The target was the lysosomal aspartic protease of Plakobranchus ocellatus.

Target sequence: MISQRRVPIPVFSLYLNRYNSNGRDSMLIFGGSDRDYCTGGLIFTPLTAPRSWQFEVDGVEVSSRMKVVSDEPGRAELDTSTPLIHGPMEEVRMLHYLLGGKPHEKLPRTFVFDCSKVDSLPPVEFIVSGYRLPLSSRDYVIKEDQDGQITCFSAIAGLYWRKDTTPIWILGTAFMRAYYTLFDKGNSRVGFAKARH

Starting minibinder sequence: DRFRLRLYANPREEPGADREEAEVTVRRTGNQYYVDLKQFRDAIRLLIEASDDDGSFHANLQLYRNDDGDPTPLSDADFRVRIVED

Predicted structure:
């Protein structure tokens, strides 16, 4: 007779808080998700690789009407070890052109915005399995204060490493702070819902 | 019950590679286990301090319950971890 151990379902979800004094603590939930941490329902997309949290991106758009990536589907990978969103340099350049961002004078692959315009910037939307995942300027702009000087950095930066024509986006914690994420290896998928802050 | 997390650095290379364990406070609701990420910060710091790595590494965090000598595996999570100066 073959004895079988119970194996837990390898599902976990991740909530990352924003910097503020009254927000929820960042939380790791094993075994599923919790609606208290998000608004709306989870949308799901299948994984495209067996050993990473990689999935297909249908497009990246500004203001729901201006497509940034090529006509071919791209790829994205979730990466909790990086704070930023990284994308192919050509697409990141075009995205910032559409947003009115400018290259940083000294930092490579980095873009900045006029701080007086940040509140009026349009959303940047990732299109995943037919769903629109908007990031507002609150999600993609980082305000940095150095001795009273405020710089409004884009959380979306270029990626030098590009070895093929397939677009590859690296979605760091800036993305996962905006989106409560369910990591569902058992069903080879990831789920997203707007994080409740 | 007591709950522990095991943190493995670079688990793809060798199952017995660098490992740290931390006892965590877990809130349980049904079959879901809630772990405040502040507890991971301390465990990750300890692993980084014990390691020669100065970049990012892939971590596997395993949640299990200590049942008198035979831990019961409950779930796991895969993270990439980056050493950030300052």

All structures and outcomes described here were computed rather than measured, and real binding may differ.

## Variant 1

Introducing Leu37Tyr/Arg80Ser/Arg82Lys left predicted binding about steady. On binder helix 1, Tyr37 gave up target Leu28 but reached Leu14 and Leu16. On strand 6, Ser80 and Lys82 lost the arginines' contacts, including a salt bridge from position 80 to target Asp79, and the pose shifted. The new packing may have offset these losses. The starting design remained the parent sequence.

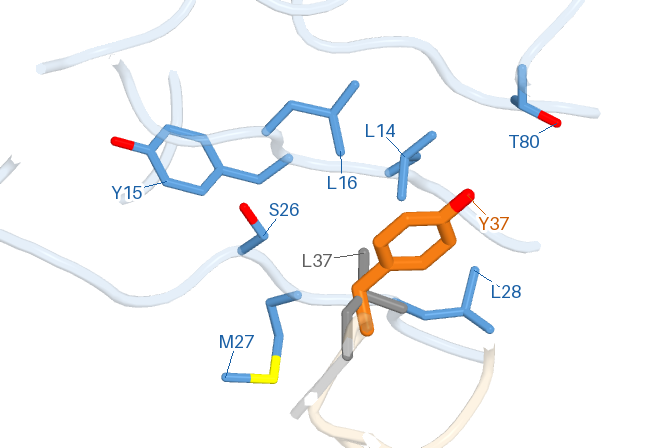
Leu37Tyr, with the old side chain gray, the new one orange, and target residues including Leu14, Leu16 and Leu28 blue. These views use one predicted model apiece and draw its polar contacts as dashes; the text counts only contacts that most of the models share.

## Variant 2

Modelled binding under Tyr33Phe/Asp78Glu/Phe79Val was roughly preserved. On binder strand 4, Phe33 kept the backbone hydrogen bond with target Phe30, which requires no hydroxyl. The smaller Val79 lost the ring's packing against target Phe12, Leu14, Leu28 and Thr80. A shifted pose brought binder Leu61 onto target Phe30, perhaps in compensation. The parent sequence was retained.

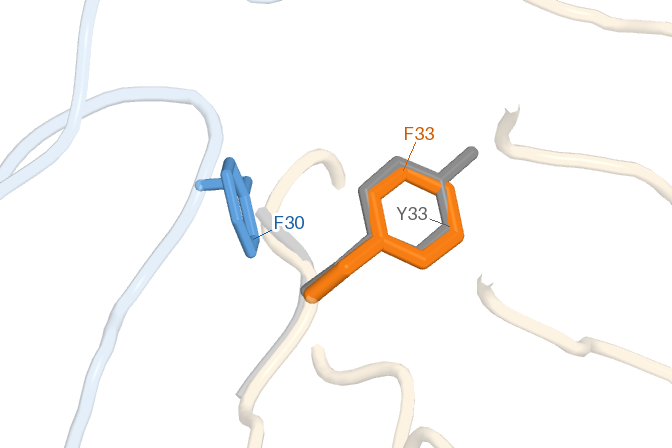
Tyr33Phe beside target Phe30.

## Variant 3

In a word, the prediction for Tyr34Trp/Asp36Ile/Asp78Gly was worse. The variant could not be placed reliably on the target and was dropped. On strand 4, binder Tyr34 had lain against target Met27 and Ile29 and hydrogen-bonded to Asp34. Tryptophan is bulkier and lacks the hydroxyl, so it may have fitted poorly, although the flexible Gly78 could also have loosened binder strand 6.

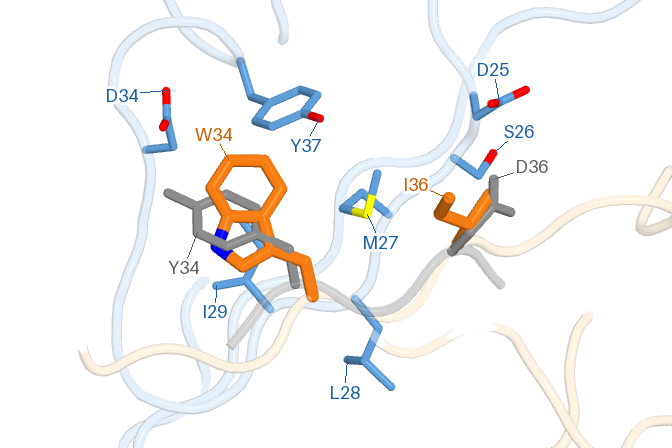
Tyr34Trp/Asp36Ile with target Asp25, Met27, Ile29 and Asp34.

## Variant 4

With Pro73Phe introduced, predicted binding became tighter. The contacts did not explain this: the proline had only grazed target Pro8, the phenylalanine found no stable partner, and binder Phe79 and Arg80 lost some interactions. Position 73 lies in strand 6, which may have benefited from regaining the backbone NH that proline lacks. This variant became the parent sequence.

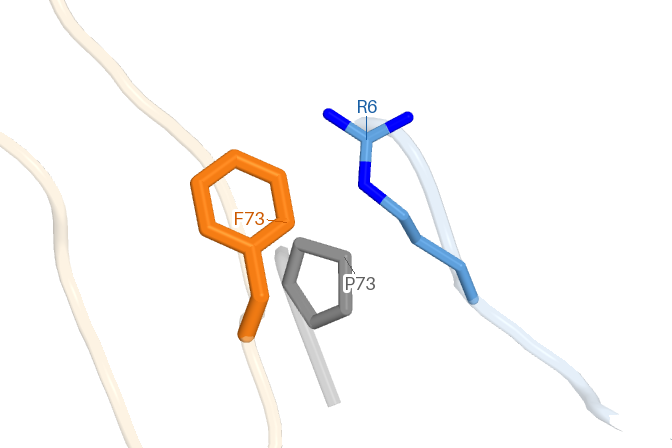
Pro73Phe with target Arg6.

## Variant 5

Predicted binding under Arg45Val/Asp70Arg/Asp86Asn was greatly impaired, and no dependable pose emerged. Binder Arg45 in helix 1 and Asp70 in a loop had made no lasting target contact, while Asp86 had merely brushed target Arg109. The interface therefore offered no explanation, though the binder's fold or charge balance may have suffered. The replacements were discarded.

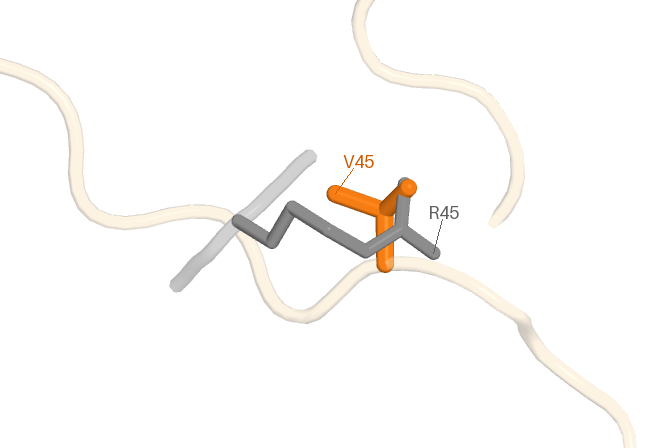
Arg45Val laid onto the parent's pose, with no target residue near enough to draw.

## Variant 6

The computed verdict on Leu63Met was, in short, worse. Both side chains reached from binder strand 5 to target Phe30, but with methionine present, binder Leu5 lost contact with that ring. Branched leucine probably organized this hydrophobic cluster better than the longer, more flexible methionine. Leu63 was kept.

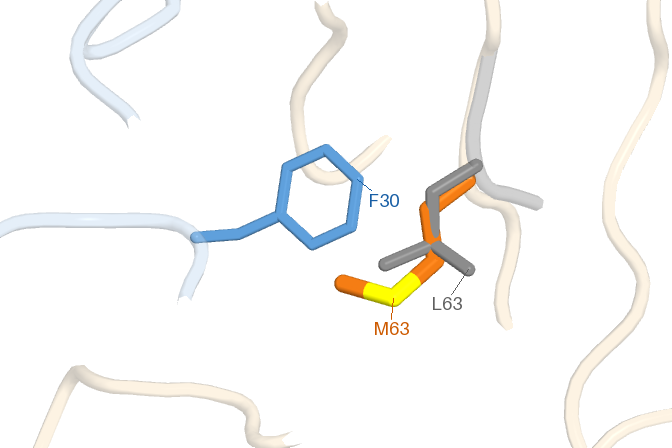
Leu63Met beside target Phe30.

## Variant 7

Introducing Leu37Thr/Lys38Arg/Asp76Tyr gave far looser predicted binding, with no trustworthy placement. Binder Leu37 had nestled among target Leu14, Ser26, Met27 and Leu28, while its neighbor Lys38 formed a salt bridge with target Asp25. A small, polar threonine would plausibly cover this largely nonpolar patch poorly, but its effect was not isolated. The parent sequence stood.

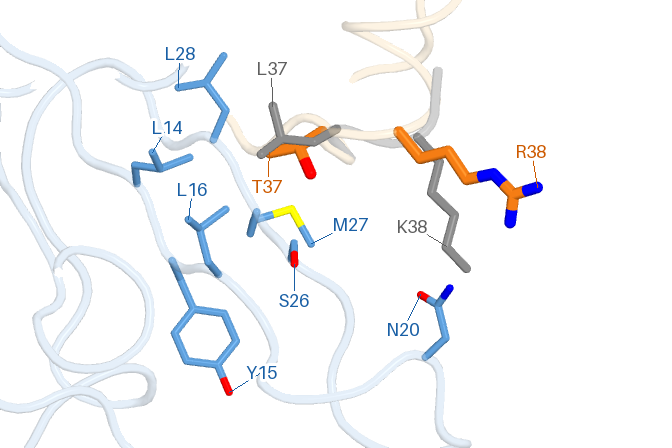
Leu37Thr/Lys38Arg with target Leu14, Ser26, Met27 and Leu28.

## Variant 8

Binding under Phe40Met/Leu74Ala/Ile83Asn was predicted to be impaired. In binder helix 1, Met40 lost the ring's contact with target Leu28, whereas positions 74 and 83 were peripheral before and after. The pose shifted, separating binder Ala77 from target Phe30 and bringing binder Arg12 near target Arg51. Lost packing and charge repulsion may both have contributed, and the variant was set aside.

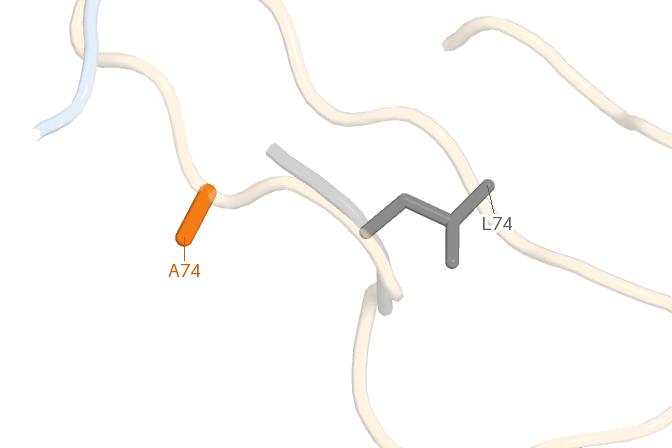
Leu74Ala, with the old binder laid onto the new pose and no target residue near enough to draw.

## Variant 9

Summed up in a word, Gln32Leu/Asp36Pro/Asp76Glu was predicted to be better. On binder strand 4, Leu32 gave up a hydrogen bond to the backbone of target Ser33 but still covered Ile29, Gly31 and Gly32. Binder Asp36 had sat close to target Asp25; Pro36 removed that like-charge pairing and leaned on target Met27, a plausible source of the gain. Position 76 remained marginal. All three replacements entered the parent sequence.

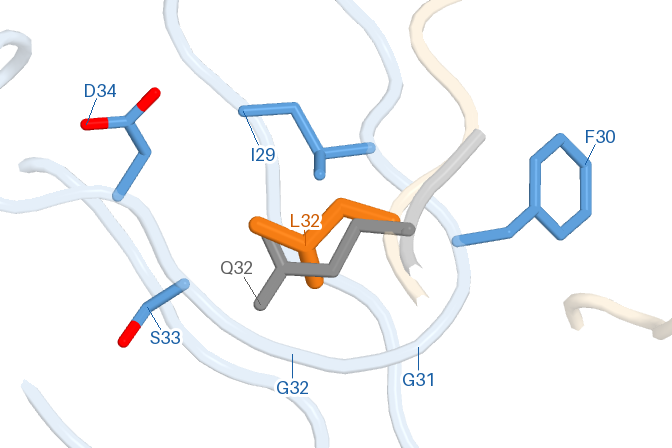
Gln32Leu with target Ile29, Gly31, Gly32 and Ser33.

## Variant 10

When Ser51Ala/Asp78Thr/Val84Asp was introduced, modelled binding tightened. Binder Thr78 kept a backbone hydrogen bond to target Trp53, and binder Arg82 gained packing against target Asp79, although Asp84 lost the valine's contacts with target His86 and Ile170. Alanine favors helices and threonine favors strands, so Ala51 and Thr78 may have steadied the binder itself. This variant became the parent sequence.

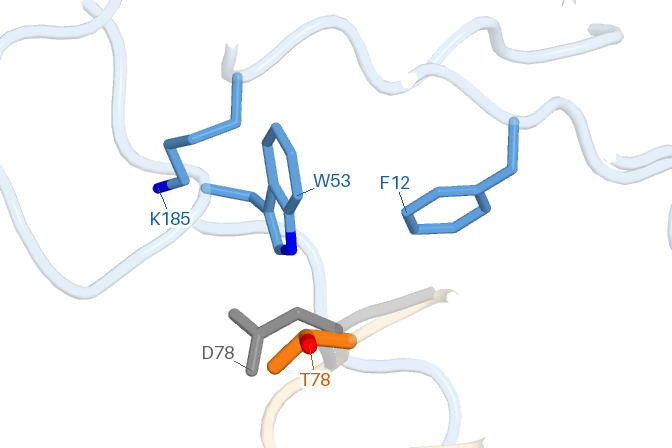
Asp78Thr with target Phe12, Trp53 and Lys185.

## Variant 11

Computed binding under Ser75Arg/Val81Ala/Asp86Asn was severely impaired. On binder strand 6, Arg75 still met target Phe30 and also reached Pro8, but Ala81 only skimmed target Ser81, where valine had rested. Binder Ala77 and Phe79 parted from target Leu28 and Thr80, respectively, suggesting a less well seated strand. Nothing was carried forward.

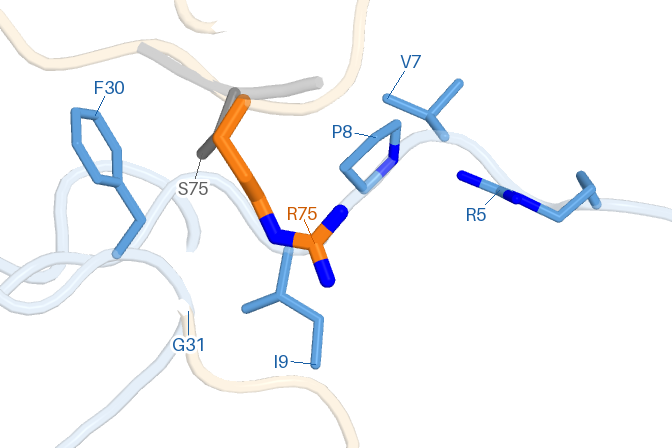
Ser75Arg with target residues including Pro8 and Phe30.

## Variant 12

For Gly16Asp/Ser75Arg/Phe79Leu, the one-word prediction was worse. Binder Leu79 kept target Thr80 and added Phe12 and Phe183, while loop position 16 stayed out of contact. Binder Ala77 again lost target Leu28, hinting that the long, charged Arg75 disturbed the packing nearby, though it was never tested alone. The parent sequence was unchanged.

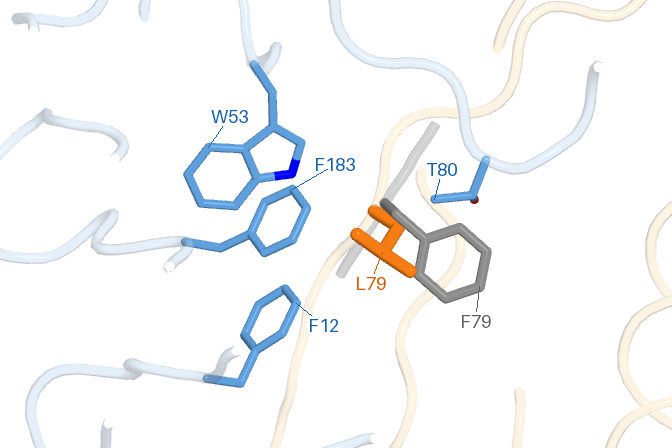
Phe79Leu with target Phe12, Trp53, Thr80 and Phe183.

## Variant 13

Introducing Tyr34Glu/Phe40Val/Glu76Asp loosened predicted binding. Binder Glu34 put a negative charge beside target Asp34, where tyrosine had made a hydrogen bond, and lost contact with target Met27 and Tyr37. Val40 still touched target Leu28, but binder Leu37 slipped off both that residue and Met27. Repulsion and thinner packing were likely causes, and the variant was dropped.

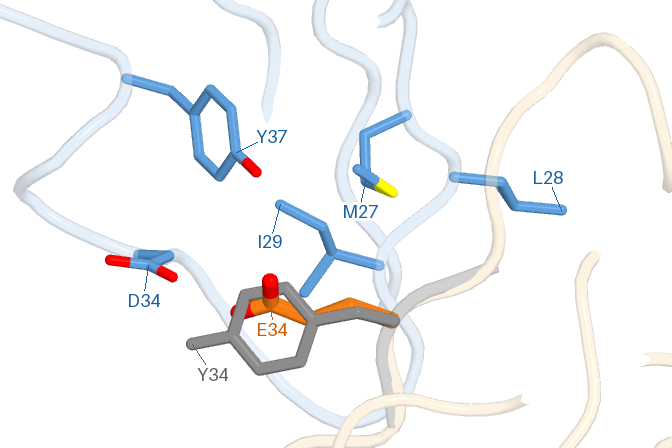
Tyr34Glu with target Met27, Ile29, Asp34 and Tyr37.

## Variant 14

Expected binding under Asp18Val/Pro71Leu/Phe79Leu was essentially preserved. The loop replacements at 18 and 71 did not engage the target. Binder Leu79 exchanged target Thr80 for the aromatic Phe12 and Phe183, suitable partners for leucine, but binder Arg82 lost its salt bridge with target Glu77. The parent sequence was retained.

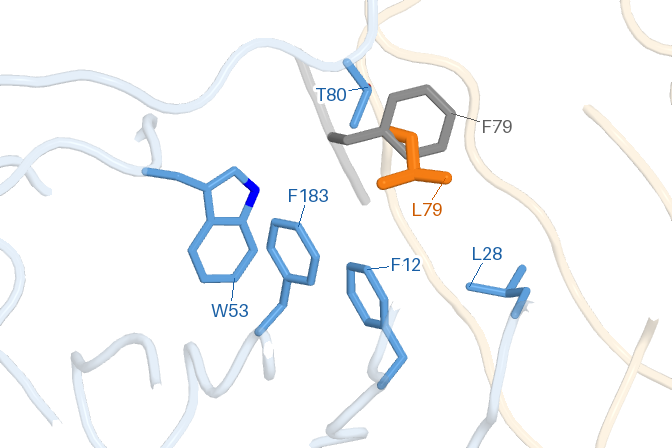
Phe79Leu among target Phe12, Leu28, Thr80 and Phe183.

## Variant 15

Put briefly, Arg19Thr was predicted to be worse. Neither residue held a target contact from binder strand 2, so the effect was presumably indirect. Binder Arg80 and Arg82 gained contacts around target Thr80 and Ser81 but lost their salt bridges with Glu77, and binder His58 lost its hydrogen bond to the backbone of target Arg51. Arg19 was kept.

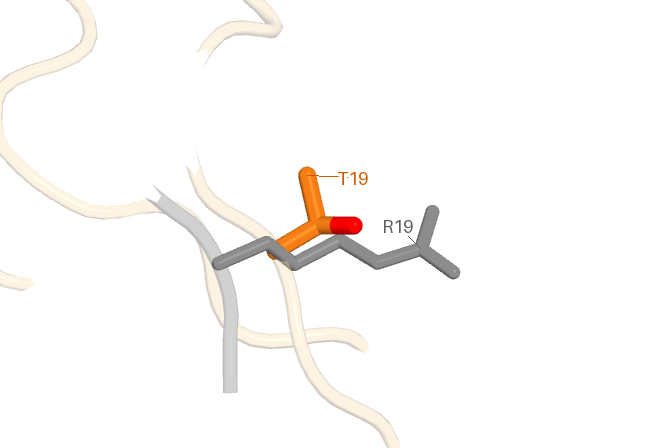
Arg19Thr, with no target residue near enough to draw.

## Variant 16

With Leu5Ile/Phe40His/Phe73Leu introduced, predicted binding was much looser and the pose became uncertain. Binder Leu5, on strand 1, had touched target Phe30, and binder Phe40 had covered target Leu28. Altered branching at the first and a polar ring at the second may have spoiled this packing, and the previously helpful Phe73 was lost too. The variant was discarded.

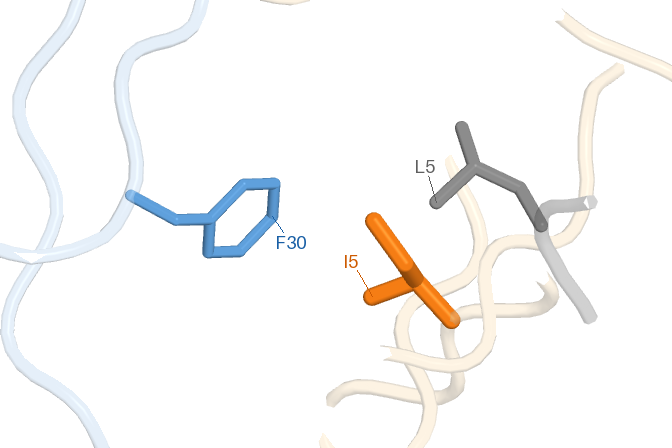
Leu5Ile beside target Phe30.

## Variant 17

Modelled binding under Asn31Asp/Leu37Tyr/Leu63Ser was strongly impaired. The small, polar Ser63 no longer reached target Phe30, and in the shifted pose binder Lys38 lost its salt bridge with target Asp25. Tyr37 had been tolerated with the same contacts in variant 1, and loop position 31 stayed marginal, so suspicion fell mainly on Ser63. The parent sequence stood.

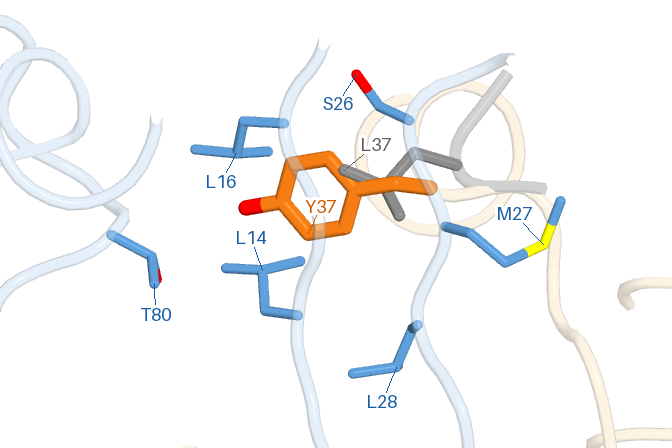
Leu37Tyr with target Leu14, Leu16, Ser26 and Met27.

## Variant 18

In a word, the prediction for Phe79Leu alone was worse. Leucine again traded target Thr80 for Phe12 and Phe183. Despite new hydrogen bonds around target Thr80 and Ser81, binder Tyr33, His58 and Arg82 lost interactions with target Phe30, Arg51 and Glu77, respectively. The accompanying replacements in variant 14 may have masked this cost. Phe79 was kept.

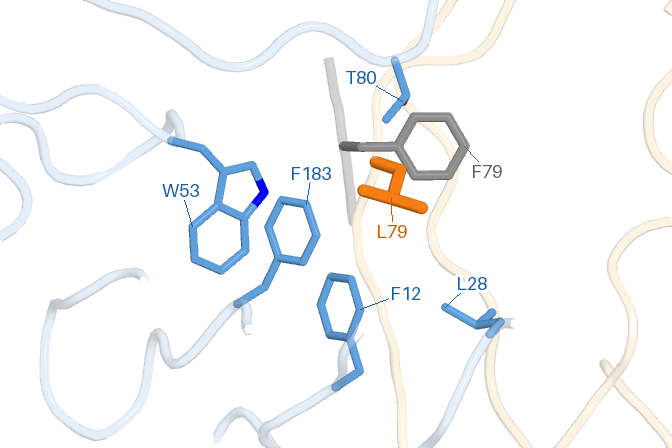
Phe79Leu with target Phe12, Leu28, Trp53, Thr80 and Phe183.

## The resulting design

The best design was variant 10, which carried Gln32Leu/Asp36Pro/Ser51Ala/Pro73Phe/Asp76Glu/Asp78Thr/Val84Asp. It was predicted to bind far better than the starting design, with a confidently modelled interface.

Final sequence: DRFRLRLYANPREEPGADREEAEVTVRRTGNLYYVPLKQFRDAIRLLIEAADDDGSFHANLQLYRNDDGDPTFLSEATFRVRIDED

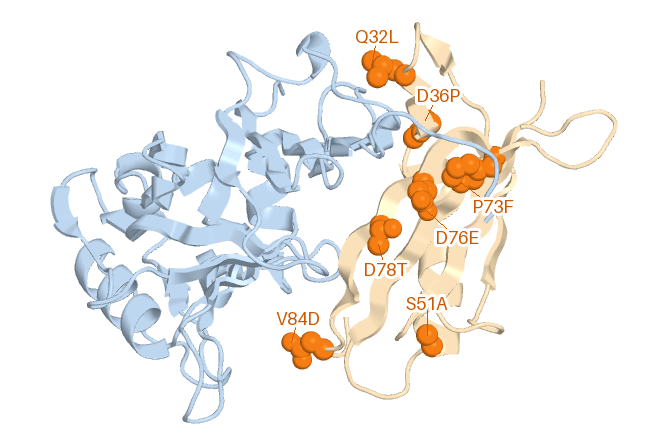
The final complex, with the target pale blue, the binder pale orange, and side chains that differ from the start as orange spheres.

The predictions favored a binder whose backbone at positions 33, 35 and 37 paired with target Phe30, Leu28 and Ser26. Hydrophobic side chains surrounded this pairing: binder Leu5, Tyr33, Val35 and Leu63 on target Phe30, and binder Leu37, Phe40 and Ala77 on target Leu28. Target acids were best met by hydrogen-bond donors or positive charges, with binder Tyr34 at target Asp34, binder Lys38 at target Asp25, and binder Arg80 and Arg82 at the target's Glu77 and Asp79 patch. In binder strand 6, phenylalanine was preferred to proline at 73 and to leucine at 79.

The predictions disfavored methionine at binder position 63 and, on the less certain evidence of combined replacements, acids at 34 or 36, arginine at 75, and smaller or more polar residues at 37, 40 and 63. Positions without stable target contacts, such as 19 and 73, also changed predicted binding and could not be treated as free to vary.